# Design review: a minibinder against a DUF721 domain-containing protein

The starting design was a helical minibinder of 87 residues that laid its second and third helices against a DUF721 domain-containing protein from Robiginitomaculaceae. The structures and binding effects described here may be plausible, but all were computed, not measured.

Target sequence: MIIEPGAEKLIKQMGKRLKTKARSKVINLILNHIKEVYHNSEITGWFSEIRFSTDKRTTIRISSENADYLNSISQVVSQGRPTVTLELVYFAAANLSREDLESLV

Starting binder: SKEEIKQIVLAALRFADSLEKIAKDNGDEEYVELIRNIKKYIYRFLKNVESGGNERELIRQARFILALMLNLVEDLIEEKKKKKKKQ

Modelled complex:
């Protein structure tokens, strides 16, 4: 997965509410929520082909269920899984309140 | 209305520009990149306004942009409070 500083900031911010510093736990928790709460058409209609500005790649462990979810979105929007994941980090930051995030733990 | 929504997002762009300059001066690279990505969503919105996008979709995009700006402002306020506690 590509890590860029803006997404890193959002992951750290959400991690405070989710009481974890583990990036993989933050991403898996928000993906679990998004796939349960939002219809796929809401999510795929969201995507914008925004180009994120970092080349840096790192490994973030994503559950097999969430990897399947990301692959399904990636196929519909014709964007790579790293880009889809980053856009969903921004989506979560915009759509999950502090109270929503705290309710996940 | 579309024009009112556009004016609100243009105000958000001016605010984002000011915050980006402050973040650059402070060497806060994570905030700079976050703000630049918010501005990419703003530019998409403005392109969609010019392309005659439907009002419902434009409202949804504007709400997303404003929510990200609010999240940014709340985070900056929270960091300021942490610095006060350490003093």
């Amino acid at each position: 997965m590509i890590i860029e500083p803006g997404a890193e900031k959002l992951i750290k911010q959400m991690g405070k509410r989710l009481k974890t510093k583990a990036r993989s736990k933050v991403i898996n928790l928000i993906l679990n929520h998004i796939k349960e709460v939002y219809h796929n058409s809401e999510i795929t209609g969201w995507f914008s082909e925004i180009r994120f500005s970092t080349d840096k790649r790192t490994t973030i462990r994503i559950s097999s269920e969430n990897a399947d979810y990301l692959n399904s979105i990636s196929q519909v929007v014709s964007q790579g899984r790293p880009t889809v994941t980053l856009e969903l980090v921004y989506f979560a930051a915009a759509n999950l309140s502090r109270e929503d995030l705290e309710s996940l733990v | 209305s579309k024009e009112e929504i556009k004016q609100i997002v243009l105000a958000a762009l001016r605010f984002a520009d000011s915050l980006e300059k402050i973040a650059k001066d402070n060497g806060d690279e994570e905030y700079v990149e976050l703000i630049r990505n918010i501005k990419k969503y703003i530019y998409r919105f403005l392109k969609n306004v010019e392309s005659g996008g439907n009002e419902r979709e434009l409202i949804r995009q504007a709400r997303f942009i404003l929510a990200l700006m609010l999240n940014l402002v709340e985070d900056l306020i929270e960091e300021k409070k942490k610095k006060k506690k350490k003093q």

On binder helix 2, L34, N37 and Y41 gathered around target Y90, while K40 and R44 reached the target stretch from W46 to R51. On helix 3, F64, A67 and L68 covered a patch formed by target W46, Y90, A93 and A94. Farther along, the binder's acidic E74, D75, E78 and E79 faced target K9, R17 and R98.

Each variant was compared with its parent sequence, the best design at that point. All changes were in the binder.

## 1. F64Q

Binder F64, on helix 3, rested against target W46, Y90 and A94. The F64Q variant was predicted to be a stronger binder than the starting design. Glutamine kept the W46 and A94 contacts, gave up Y90 and hydrogen-bonded to target N95, while binder Y41 gained a hydrogen bond to W46. An amide probably suited the polar rim of this patch. F64Q was carried forward.

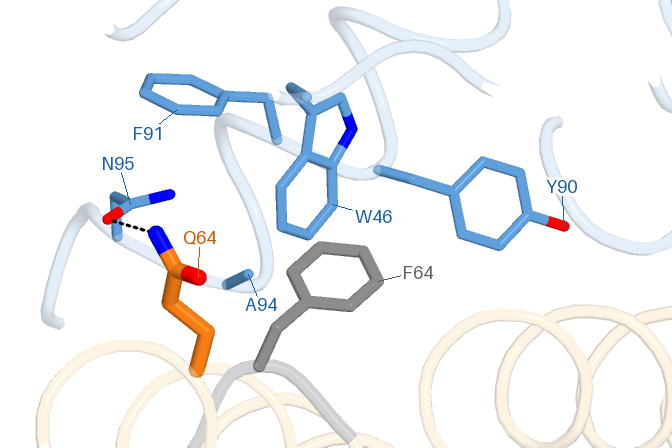
F64Q beside target W46, Y90, A94 and N95, with the old side chain gray, the new one orange and target residues blue. The close-ups each come from a single predicted structure, whose polar contacts are dashed; only those that persist from model to model count as bonds in the text.

## 2. R44M/R60Q/K82S

Binder R44 lay against target W46 and hydrogen-bonded to its backbone, R60 grazed target E42, and K82 sat near the like-charged target K16. Predicted binding weakened relative to the parent sequence. M44 only brushed target S48, and Q60 and S82 made no lasting contact. Losing the backbone bond was a plausible cause, though the changes were not separated.

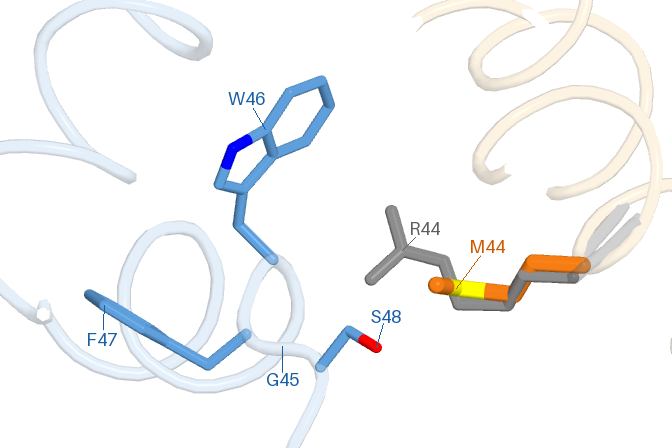
R44M with target G45, W46, F47 and S48.

## 3. Q61R

Binder Q61, on helix 3, had no stable contact with the target. Calculations indicated that Q61R disfavored complex formation. The arginine reached target W46 and hydrogen-bonded to the G45 backbone, but the salt bridge between binder D75 and target K9 disappeared. The local gain may have come at a cost farther along the helix.

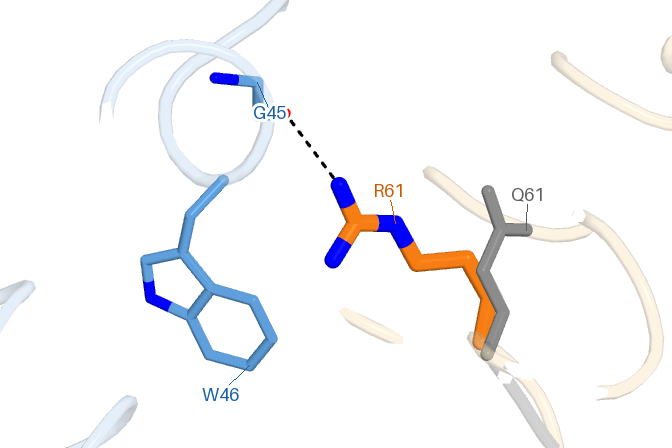
Q61R with target G45 and W46.

## 4. A67N

Binder A67, on helix 3, sat against target A94. In the model, A67N left the strength of the interaction about where it was. Asparagine kept that contact and added a hydrogen bond to the A94 backbone, which perhaps only repaid the cost of taking an amide out of water. The parent sequence kept alanine.

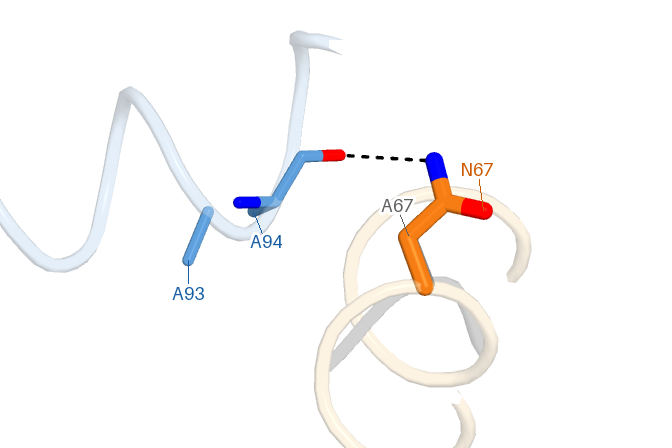
A67N with target A93 and A94.

## 5. R44Y

Binder R44, on helix 2, held target W46 through packing and a bond to its backbone. Introducing R44Y decreased the predicted affinity. Tyrosine instead hydrogen-bonded to target S48 and leaned on I50. As with methionine, the W46 backbone bond was gone, suggesting that arginine's long reach and hydrogen-bond donors mattered here.

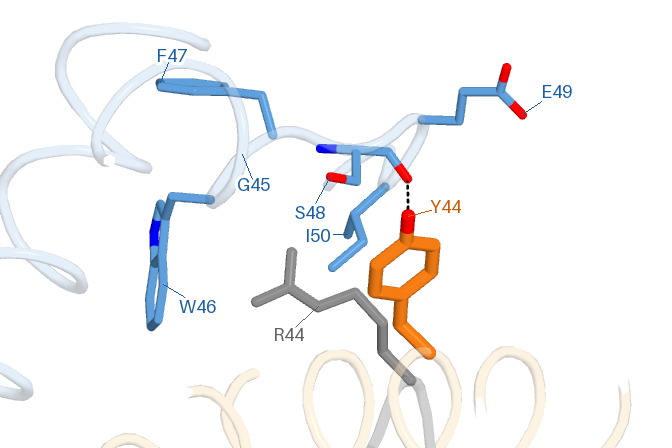
R44Y with target W46, S48 and I50.

## 6. N37D

Binder N37, on helix 2, hydrogen-bonded to target E4 and Y90 and nestled against F52 and Y90. With N37D, the complex was expected to form far less readily, and the binder could not be placed reliably. Aspartate resembles asparagine in shape but lacks its donor group, and it would probably have put a negative charge beside target E4.

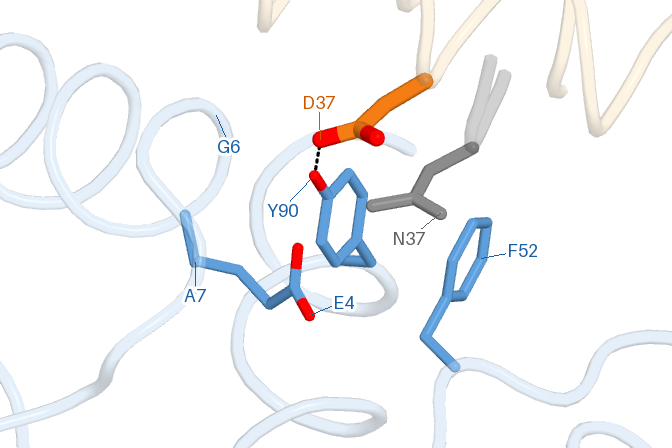
N37D with target E4, F52 and Y90.

## 7. Y41R

Binder Y41, on helix 2, lay against target W46 and Y90 and hydrogen-bonded to W46. The Y41R variant was computed to be by far the weaker binder. Arginine still touched W46 and formed a salt bridge with target E87, but it lost Y90, and binder R44 lost its bond to the W46 backbone. A charge pair apparently could not replace a ring seated among aromatic neighbors.

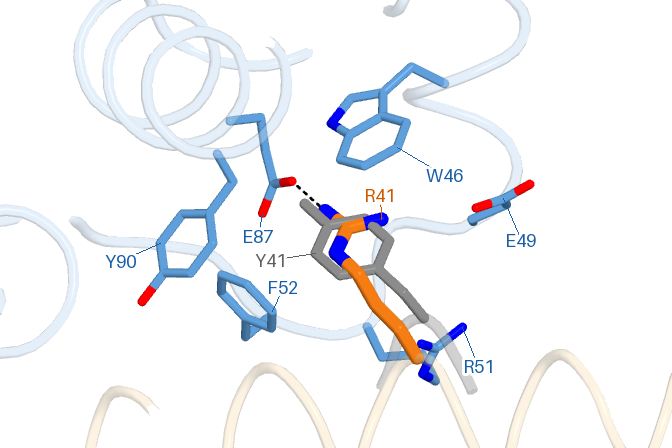
Y41R with target W46, E87 and Y90.

## 8. E33M

Binder E33, on helix 2, touched target P5 and sat near the similarly charged target E4. With E33M, predicted binding was essentially unchanged, and the change was not kept. Methionine retained the P5 contact. Any relief from repulsion may have been offset by placing a nonpolar group at a polar edge.

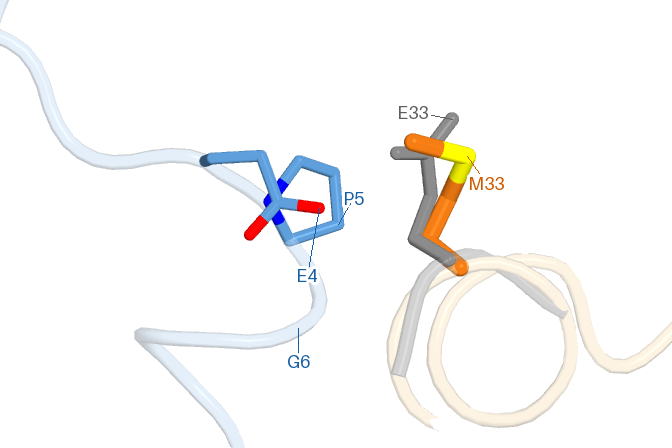
E33M with target E4, P5 and G6.

## 9. N37Y

The amide of binder N37 linked target E4 and Y90 by hydrogen bonds. By calculation, N37Y disfavored the complex. Tyrosine spread across target E4, F52, L86 and Y90 and bonded to the F52 backbone, but the original hydrogen bonds were lost. Together with N37D, this suggested that the site valued a specific polar fit above added bulk.

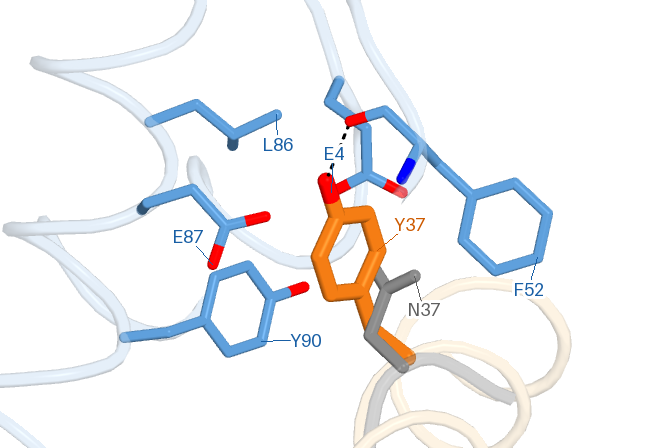
N37Y with target E4, F52, L86 and Y90.

## 10. E30R/A67G/E79R

Binder E30 touched target P5 and formed a salt bridge with K9, A67 met target A94, and E79 skimmed K9. Together, the changes left the modelled interaction about as strong as before, and none was kept. R30 still lay on P5 and K9, now near the positive target K12. G67 made only glancing contact, and R79 made none that persisted. These positions seemed tolerant, although opposing effects could have cancelled.

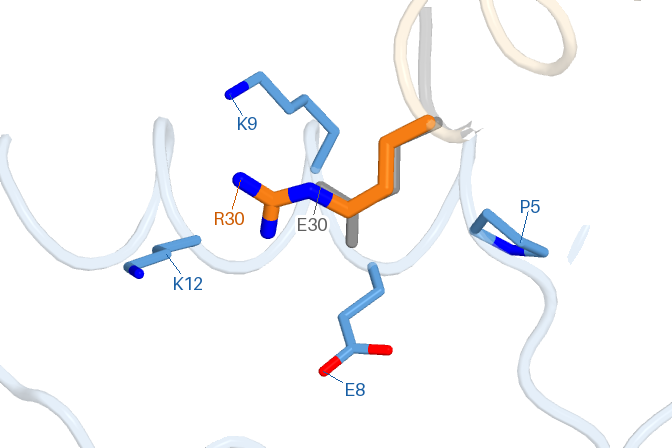
E30R with target P5, K9 and K12.

## 11. E30Q

Binder E30, on helix 2, paired its charge with target K9. Introducing E30Q left the predicted affinity about the same. Glutamine preserved the packing against target P5 and K9 without the salt bridge, so that bridge probably contributed little. E30 stayed in the parent sequence.

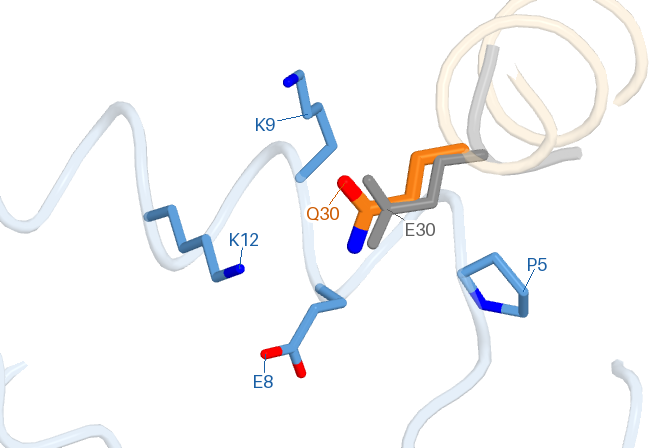
E30Q with target P5, E8, K9 and K12.

## 12. E33M/N37L/L68Q

Binder E33 touched target P5, N37 bonded to target E4 and Y90, and L68 covered target A93 and A94. After these changes, the complex was predicted to form far less readily, and no dependable binding arrangement emerged. E33M had been neutral alone, so suspicion fell on the loss of the N37 amide, a polar residue in place of L68, or both.

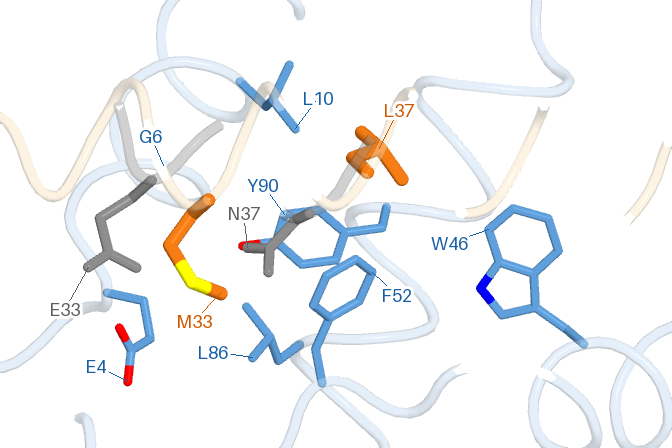
N37L and E33M with target E4, G6, F52 and Y90.

## 13. K40M/Y41M/R44W

On binder helix 2, K40 touched target I50, Y41 met W46 and Y90, and R44 bonded to the W46 backbone. The variant was modelled as a weaker binder than its parent sequence. M40 reached target F52, M41 lay against W46, I50 and F52, and W44 met E49. The new packing apparently did not make up for the lost hydrogen bonds to W46, though no single change could be blamed.

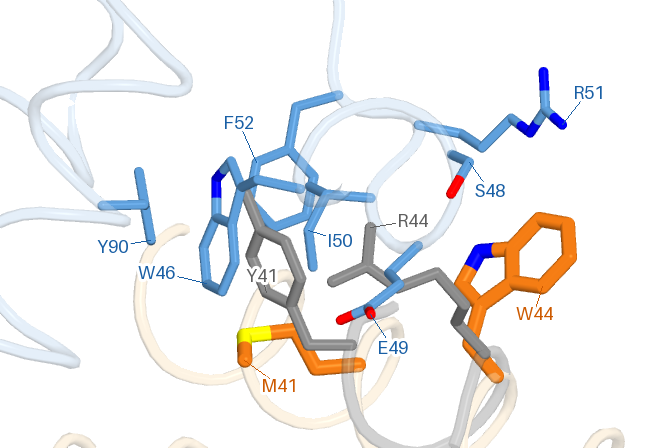
Y41M and R44W with target W46, E49, I50 and F52.

## 14. N71F

Binder N71, on helix 3, made hydrogen bonds with target Q13 and the backbone of A93. With N71F, computed binding stayed roughly level with the parent sequence, which kept asparagine. The ring settled among target L10, Q13, M14 and A93, in what looked like an even trade of hydrogen bonding for hydrophobic contact.

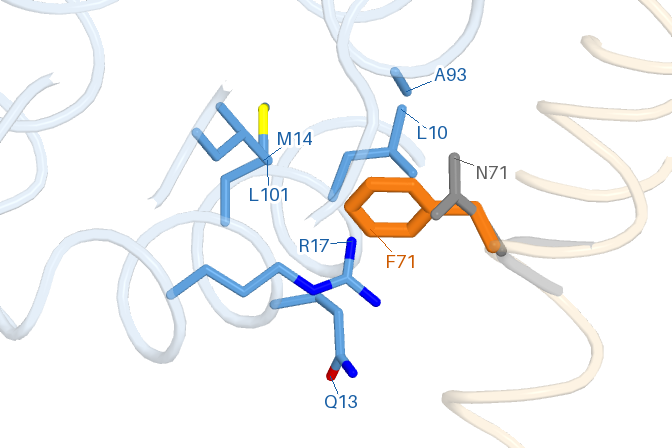
N71F with target L10, Q13, M14 and A93.

## 15. N71D/D75N/E78K

Binder N71 bonded to target Q13 and A93, while D75 formed a salt bridge with target K9, and E78 with K16 and R17. Calculations indicated that the combination strongly disfavored complex formation. The modelled placement was too uncertain to show contacts. Removing one acid and reversing the charge of another opposite a basic surface was a likely cause, but N71D may also have contributed.

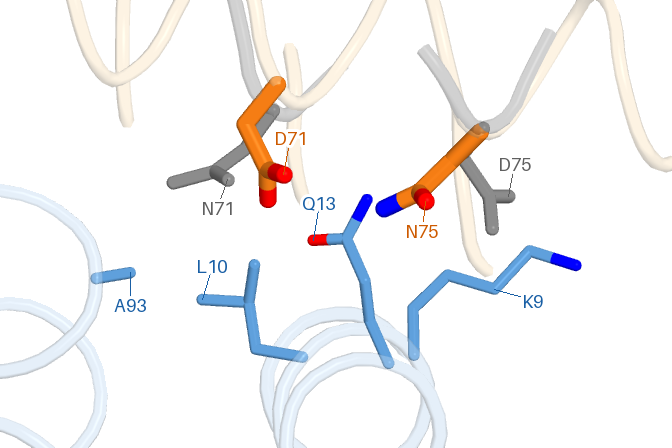
N71D and D75N laid onto the parent sequence's pose, with target K9, L10, Q13 and A93.

## 16. E33S

Binder E33 rested on target P5 with its carboxylate near target E4. E33S was predicted to strengthen the interaction. Serine kept the P5 contact and hydrogen-bonded to target E4 and the G6 backbone. Methionine had removed the same charge without benefit, so the gain probably depended on the short side chain and its hydroxyl. E33S joined F64Q in the parent sequence.

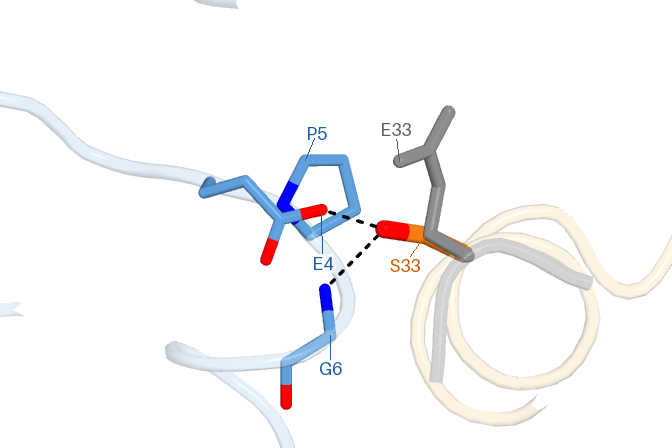
E33S with target E4, P5 and G6.

## 17. N71F/D75I/K82E

On binder helix 3, N71 bonded to target Q13 and A93, D75 paired with target K9, and K82 had no persistent partner. Introducing N71F/D75I/K82E increased the predicted affinity. F71 lay among target L10, Q13, M14 and A93, I75 rested on K9 and Q13, and E82 formed a salt bridge with K16.

N71F alone had been neutral in the previous parent sequence. The gain could therefore have come from a broader nonpolar patch with I75, from the new charge pair, or from their combination. All three changes were carried forward.

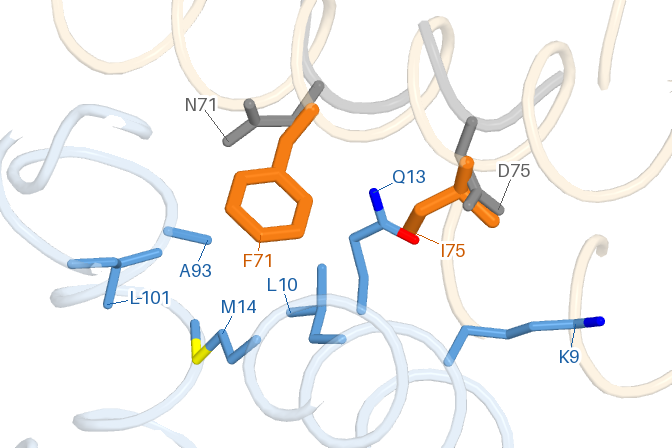
N71F and D75I with target K9, L10, Q13, M14 and A93.

## 18. E4L

The binder's own E4, on helix 1, made no sustained contact with the target. With E4L, the complex was expected to form about as readily. Leucine found no partner either, as suited a position away from the interface, and it was not kept.

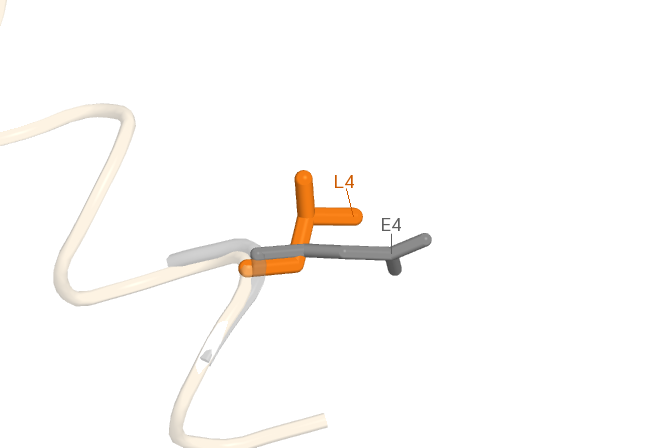
E4L on the binder, with no target residue near enough to be drawn.

## The resulting design

The best design was variant 17, carrying E33S/F64Q/N71F/D75I/K82E. It was predicted to bind far better than the starting design, and its interface was modelled with confidence.

Final binder: SKEEIKQIVLAALRFADSLEKIAKDNGDEEYVSLIRNIKKYIYRFLKNVESGGNERELIRQARQILALMLFLVEILIEEKKEKKKKQ

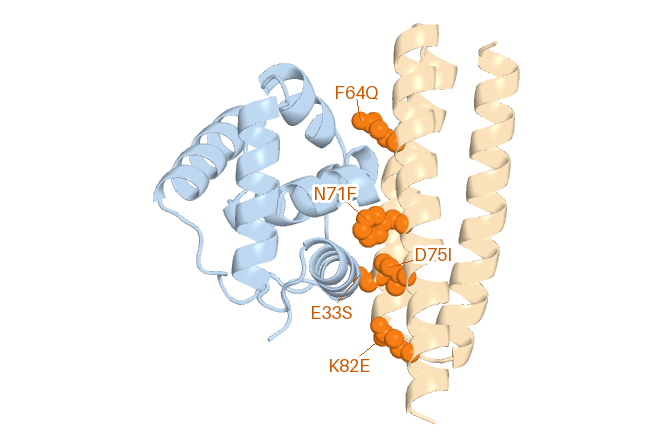
The whole final complex, with the target pale blue, the binder pale orange and side chains that differ from the start as orange spheres.

## What this target wants from a binder

On binder helix 2, the predictions favored precise polar contacts around an aromatic center: a small hydroxyl at 33 for target E4 and G6, asparagine at 37 for E4 and Y90, tyrosine at 41 against W46 and Y90, and arginine at 44 for the W46 backbone.

On helix 3, they favored glutamine at 64 beside target N95, with L68 retained over A93 and A94. Nonpolar side chains at 71 and 75 and an acid at 82 were favored as a set, with binder E74, E78 and E82 facing the target's basic K16, R17 and R98. Binder positions 4, 30 and 67 tolerated the changes tried.

The predictions argued against an acid or a bulky ring at 37, against replacing Y41 or R44, and, less directly, against a positive charge at 78. Added contacts alone were a poor guide, since several variants gained them while losing established ones and were predicted to bind more weakly.